How does a small protein hold on to a surface where greasy side chains sit among charges of both signs? It has to cover the nonpolar patches while offering a partner to each polar group it takes away from water. That was the problem facing a 65-residue helical minibinder against a secreted protein from Alphaproteobacteria.

The target, possibly one domain of the full protein: MALLKQTWAVMVLLSWGSASAAGSCLPPVQPWMPTNADDVQEYADLLRRDAETYFADVERYFRCLDQQRREVFEQAREISEEYARVLELVDGVRK

The starting binder: DPESEEEDFQQLLEYLFAPKIVQNFLEDGDEEYLFEKLKVYAKFQGISEEIAEEAFDLFLELMAQ

Folding the sequences together gives this model.
Amino acid sequence: MALLKQTWAVMVLLSWGSASAAGSCLPPVQPWMPTNADDVQEYADLLRRDAETYFADVERYFRCLDQQRREVFEQAREISEEYARVLELVDGVRK
Amino acid sequence: DPESEEEDFQQLLEYLFAPKIVQNFLEDGDEEYLFEKLKVYAKFQGISEEIAEEAFDLFLELMAQ
């Protein structure tokens, strides 16, 4: 009786670790891009820095997405193997 | 008017605390760059530079904690 309640507490504590592993990739912020000559001339240094930051952020974002893609692919491969074993069990039962 | 200024102030803080903005600031620590970005955003939104200065001062205070 008491052991069942302690397993619930352990499961709750483990869920905290899952939240920290969410692996959310932060997309880059779109920079302000004026088209009129006066704004471009006045803010040229800011525009250059914004563009450089944006392209660096795009590269980091794509690397993050590639890592997530690899992780999901590996999980899908593992699930596919487990599912194949389940189908073999079901086929053996339904003879 | 004071109610509009409070809304403007809150809008600028929400801009500064966007997760990507915070992440970039934590990485480079470039106060002048972020403040210039904030001032341009505020200008585009019709928000005074005075409110932008107040919002940025509060942001730096909160990030220092």
């Amino acid at each position: 009786m008491a052991l069942l309640k302690q397993t619930w507490a352990v499961m709750v504590l483990l869920s905290w670790g899952s939240a920290s592993a969410a692996g959310s990739c932060l997309p880059p912020v779109q920079p302000w891009m004026p088209t009129n000559a006066d704004d471009v001339q006045e803010y040229a240094d800011l525009l250059r820095r914004d563009a450089e930051t944006y392209f660096a952020d795009v590269e980091r974002y794509f690397r993050c997405l590639d890592q997530q893609r690899r992780e999901v692919f590996e999980q899908a491969r593992e699930i596919s193997e487990e599912y194949a074993r389940v189908l073999e069990l079901v086929d053996g039962v339904r003879k | 008017d004071p109610e509009s200024e409070e809304e403007d102030f809150q809008q600028l803080l929400e801009y500064l605390f966007a997760p990507k903005i915070v992440q970039n600031f934590l990485e480079d620590g470039d106060e002048e760059y972020l403040f210039e970005k904030l001032k341009v955003y505020a200008k585009f939104q019709g928000i005074s530079e005075e409110i932008a200065e107040e919002a940025f001062d509060l942001f730096l205070e909160l990030m220092a904690q």

Every structure and binding outcome here was computed, and none came from an experiment.

At the start, the binder's second helix lay against target L26, V29, D57 and R60, while its third covered target W32, Y43 and L46 and reached the polar R49, D50 and T53. A script chose the substitutions, making each variant from the best design so far, the current lead.

The first variant carried A18→N and L58→F, and predicted affinity improved. Neither old residue had a lasting contact. Loop residue N18 only grazed target V29, but F58, in helix 4, settled against target K5 and W8, plausible partners for an aromatic ring. Binder E6 and F9 also engaged the target's N-terminus, although binder K37 lost its salt bridge to D50. Both substitutions were carried forward.

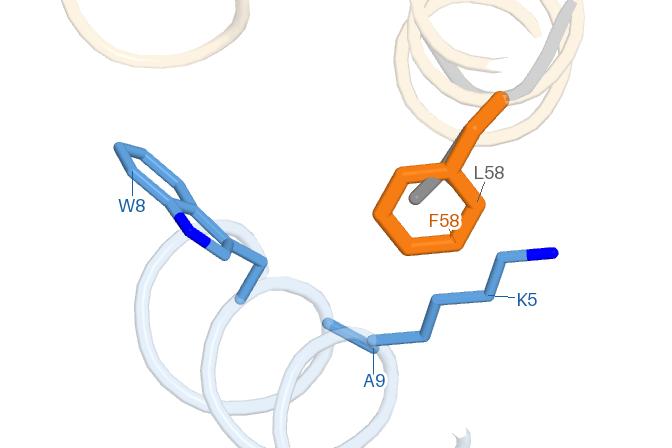
L58→F beside target K5, W8 and A9, with the old binder laid onto the new pose; the old side chain is gray, the new one orange and the target's residues blue. Each close-up shows one of several predicted models, with close polar atoms joined by dashes; the text follows the consensus of the predictions, so the two can differ.

Under L13→M and Q23→R, modelled affinity moved downward. Position 13, in helix 1, still touched target W8, and position 23, in helix 2, still touched target L26. However, the arginine brought a positive charge near target R60, and binder F58 came off W8. Either could have contributed, and the lead stood.

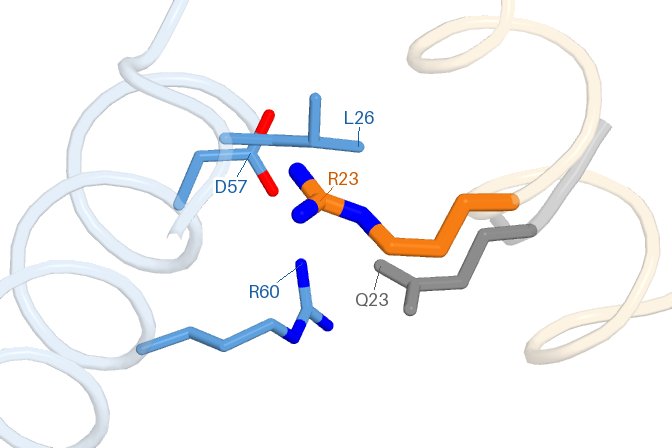
Q23→R with target L26, D57 and R60.

The variant with E14→Q, P19→R, E27→K and L62→Y was predicted to perform worse than the current lead. Binder E27, in helix 2, had formed a salt bridge with target R60, and lysine probably turned that attraction into repulsion. Q14 let go of target W8, while Y62 left target W8, A9 and V12 for target L13. R19 kept target L26 and added S20, apparently too little compensation.

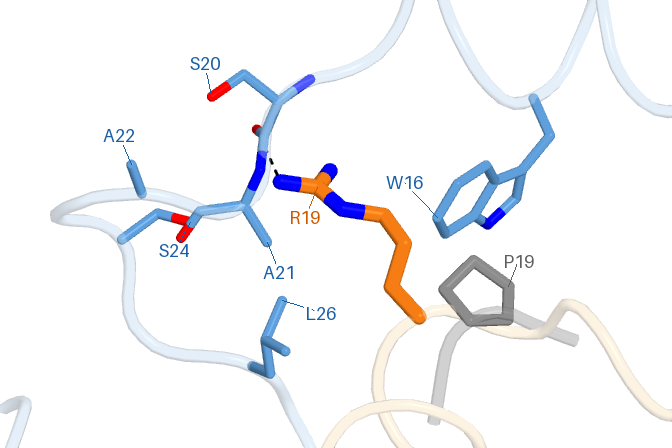
P19→R among target W16, S20, A21, A22, S24 and L26.

The computed verdict on Q23→R with F44→V was that binding stayed about the same. R23 rested on target L26 as glutamine had, and the smaller valine in helix 3 still reached target W32, suggesting that a ring was dispensable there. Binder K43 gained a salt bridge to target D39, but the lead was not replaced.

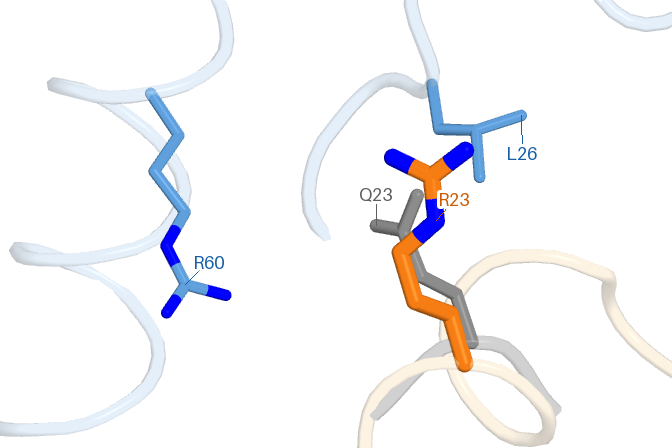
Q23→R next to target L26 and R60.

As a result of L13→M, K20→Q, Q23→R and F44→V, predicted affinity was gained. In helix 2, K20 had paired with target D57 but also sat near the positive R60. Neutral glutamine gave up both charge interactions, kept the packing on target L26, V29 and D57, and hydrogen-bonded to the backbone of target L26 and P27. M13, R23 and V44 kept their old partners, with R23 also lying against target R60, and the bridge from binder K37 to D50 returned.

The other substitutions had not helped in their earlier pairings, so Q20 seemed the likeliest contributor, though it was never tested alone. An amide suits a loop whose backbone groups are free to take partners. All four substitutions entered the lead.

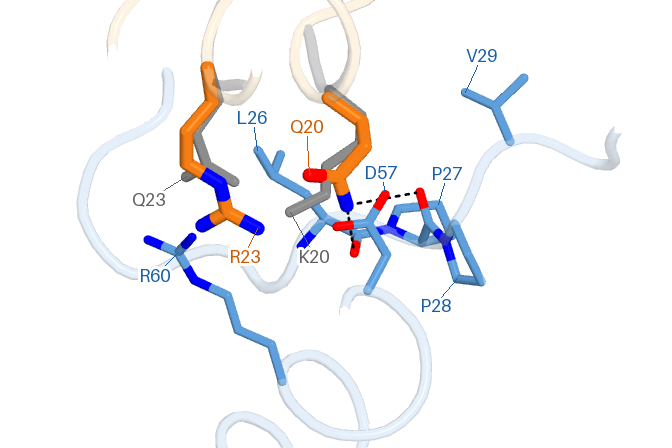
K20→Q and Q23→R with target L26, P27, P28, V29, D57 and R60.

Next came R23→Y, Y33→T, V40→S and F58→M, and predicted affinity worsened sharply. The variant could not be placed reliably, so its contacts were unknown. In the lead's third helix, Y33 had lain on target L46 and R49 and hydrogen-bonded to D50 and T53, while V40 nestled among target W32, Y43 and L46. Small polar replacements may have undone that packing.

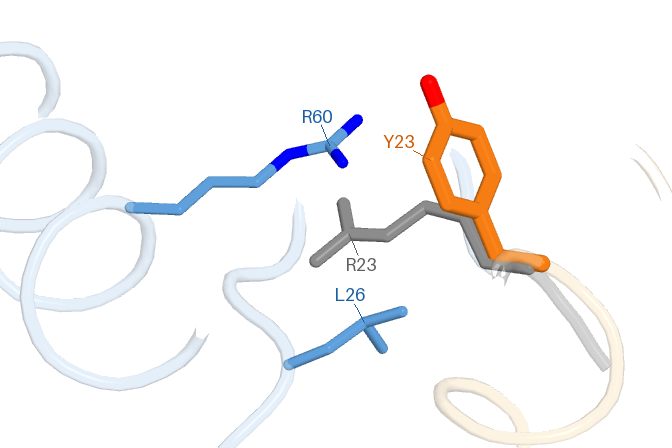
R23→Y near target L26 and R60, with the variant laid onto the earlier design's pose.

Under M13→L and E27→W, expected affinity fell. Leucine met target W8 just as methionine had, but tryptophan gave up the salt bridge to target R60 and found no stable partner. Binder Q20 also lost its bond to target P27, and binder E54 its bridge to K5. The missing polar interactions offered a plausible explanation.

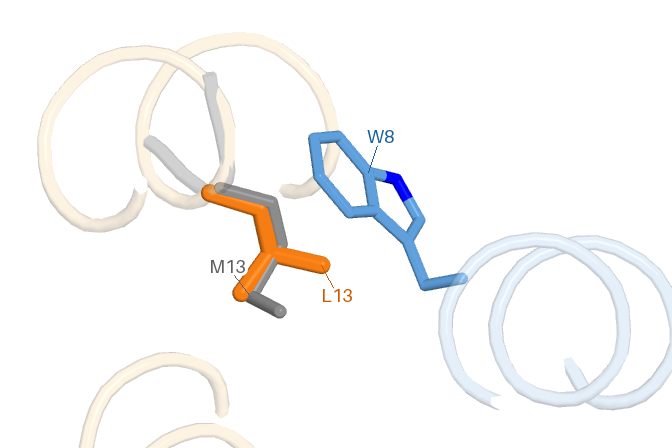
M13→L against target W8.

The E6→L and V44→W variant performed worse than the current lead in the predictions. E6, in helix 1, had hydrogen-bonded to the backbone of target M1, which a leucine side chain cannot do, and L6 leaned on target L4 instead. The bulky W44 found no partner beyond target W32. Hydrogen bonds from binder Q10, Q20 and K43 to target W8, P27 and Y43, respectively, also disappeared.

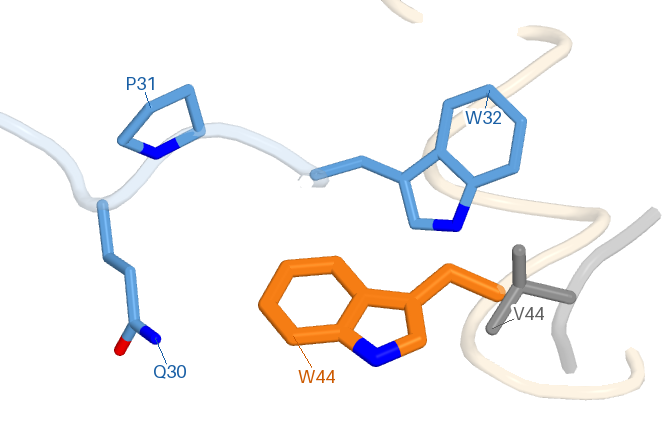
V44→W beside target Q30, P31 and W32.

The forecast for F9→Y, E27→W, E36→F and L62→W was much weaker binding. Y9 kept target M1 and K5 but lost L4, W62 moved from target W8 and A9 to target L13, and W27 again forfeited the bridge to target R60. F36 added target Y43 to its contact with L46, yet binder Q10 and E14 lost interactions with W8. The larger rings may have unsettled the fit along the target's first helix.

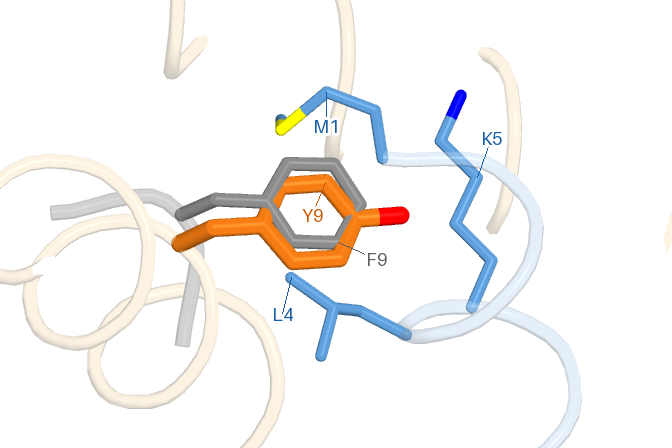
F9→Y with target M1, L4 and K5.

With E14→R, R23→M, Y33→F and V44→H, a great deal of modelled affinity was lost. Positions 14, 23 and 44 kept their packing partners. F33 still covered target L46 and R49, but without a hydroxyl it could not hydrogen-bond to D50 and T53. That made it a natural suspect, although binder Q10 also parted from target W8 and the four substitutions could not be separated.

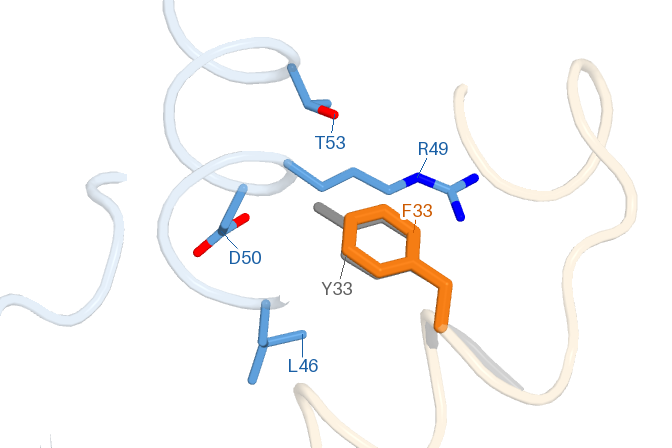
Y33→F among target L46, R49, D50 and T53.

Another variant combined Q20→R, N24→R, Y33→R and K43→F, and computed affinity worsened greatly. No trustworthy arrangement of the complex emerged. The old residues had bonded to the target's loop backbone and to its D57, D50, T53, D39 and Y43. Arginine might seem a good match for those acids, but its length and geometry probably mattered as much as its charge.

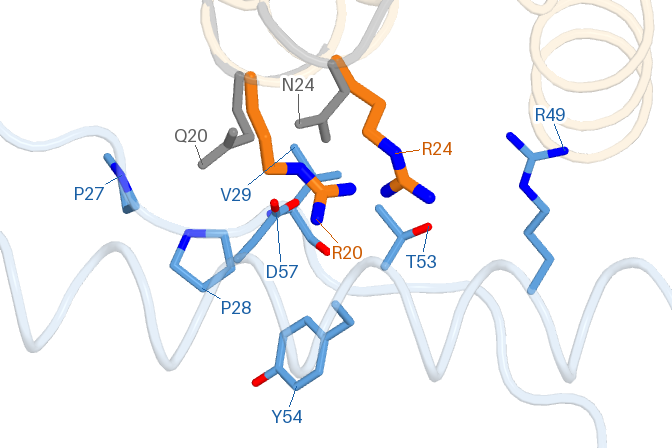
Q20→R and N24→R near target P27, V29, T53 and D57, with the variant laid onto the earlier design's pose.

Under E14→Y, R23→W, E36→L and V44→I, predicted affinity moved downward. Y14, L36 and I44 retained target W8, L46 and W32, respectively, while W23 kept target L26 and left R60. The added nonpolar surface thus found no new partners. Elsewhere, binder P19 slipped off target L26, and the hydrogen bonds to target P27 and Y43 were lost, perhaps reflecting a poorer fit.

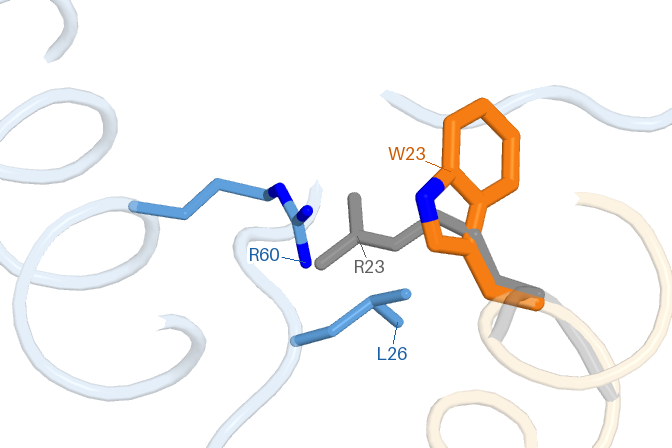
R23→W beside target L26 and R60.

Against the target, the V40→I and E54→Y variant was expected to do worse than the current lead. Isoleucine touched the same target W32, Y43 and L46 as valine. In helix 4, Y54 traded a salt bridge with target K5 for a hydrogen bond to the backbone of M1, while binder E6 lost its own hold on M1. With other contacts gained, including a bridge from binder E61 to K5, the structure did not clearly explain the decline.

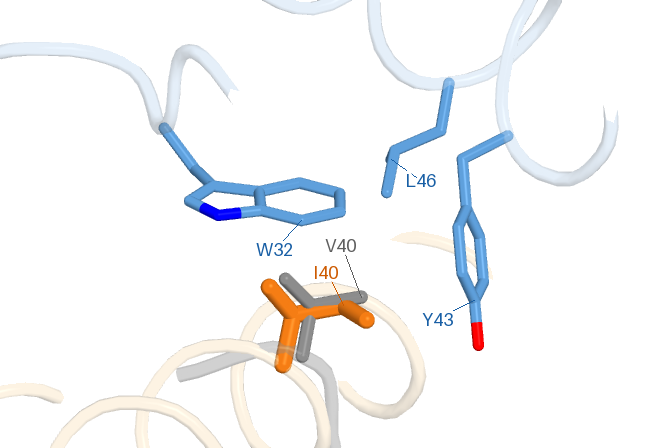
V40→I among target W32, Y43 and L46.

The prediction for R23→M with F58→L was weaker binding. Methionine preserved the packing on target L26 and R60 and removed the neighboring like charge, which looked harmless. Leucine, however, no longer held target K5, and binder E6 and Q10 lost their hydrogen bonds to M1 and W8. The ring at position 58 may have helped support that end of the interface.

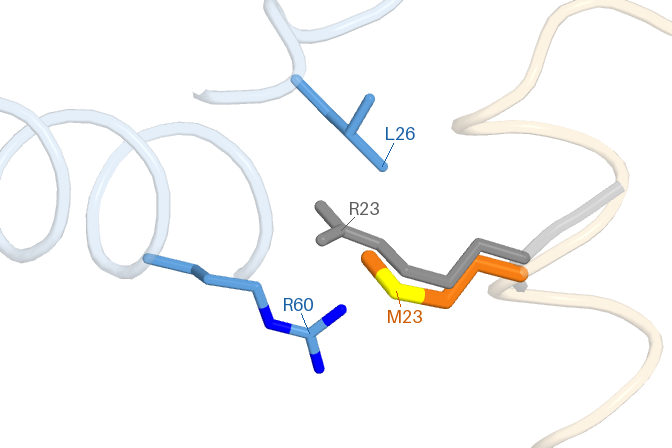
R23→M with target L26 and R60.

As a result of E36→D and K37→R, modelled affinity rose. Both helix 3 substitutions conserved charge. E36 had lain on target L46 and K37 had bridged to target D50, whereas D36 only brushed L46 and R37 made glancing contact with target V29, L46 and D50. These looser contacts did not account for the gain. The pair was carried into the lead.

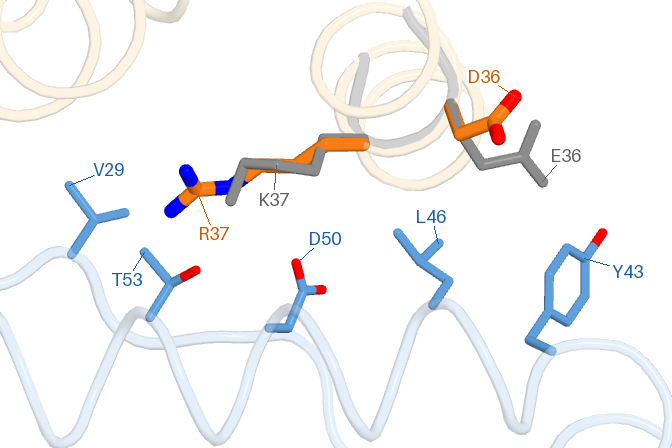
K37→R and E36→D with target V29, Y43, L46, D50 and T53.

Then came I21→E and E27→W, and predicted affinity worsened steeply. In helix 2, E21 still touched target V29, but put a charge where isoleucine had offered hydrocarbon. W27 lay on target R60 without the former salt bridge. Binder Q20 also abandoned the backbone of target L26 and P27 for a hydrogen bond to D57, so several losses may have added up.

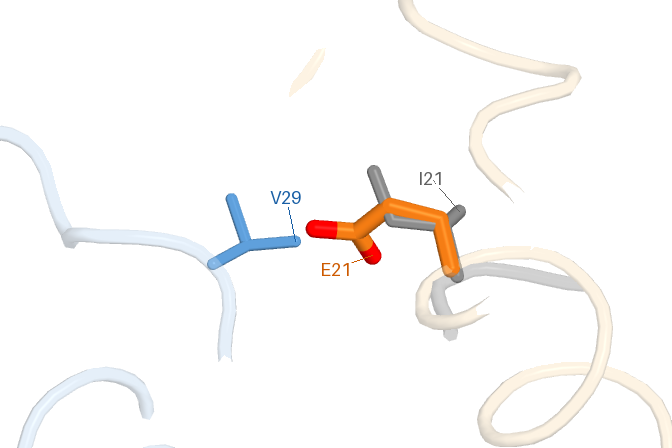
I21→E against target V29.

The best design overall was therefore the E36→D and K37→R variant, which also inherited L13→M, A18→N, K20→Q, Q23→R, F44→V and L58→F. It was predicted to bind far better than the starting design, with a confidently modelled interface.

Its sequence: DPESEEEDFQQLMEYLFNPQIVRNFLEDGDEEYLFDRLKVYAKVQGISEEIAEEAFDFFLELMAQ

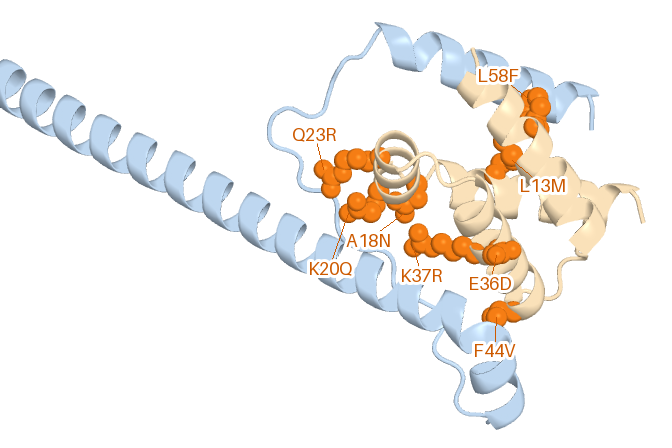
The whole final complex, with the target pale blue, the binder pale orange and the side chains that differ from the start as orange spheres.

The predictions favored a binder that matched each part of this target separately. Along the target's first helix, they favored nonpolar binder residues F9, M13, F17, F58 and L62, edged by E6 and Q10 for hydrogen bonds and E54 opposite target K5. At the target's loop, they favored a neutral amide at binder position 20 and a hydrophobe at 21. On the charged helix, the best design paired binder N24 with target D57, E27 with R60, D28 and D30 with R49, and K43 with D39. Binder Y33 supplied both a ring and a hydroxyl, valines at 40 and 44 sufficed around target W32, and D36 with R37 was preferred as a pair.

The predictions disfavored every variant that removed the acid at binder position 27 or the tyrosine at 33, though neither was changed alone. Variants that crowded the interface with arginines, made position 21 or 40 polar, or swapped polar partners for large hydrophobes also fared poorly. What they favored was modestly sized nonpolar packing with the surrounding hydrogen bonds and charge pairs largely intact.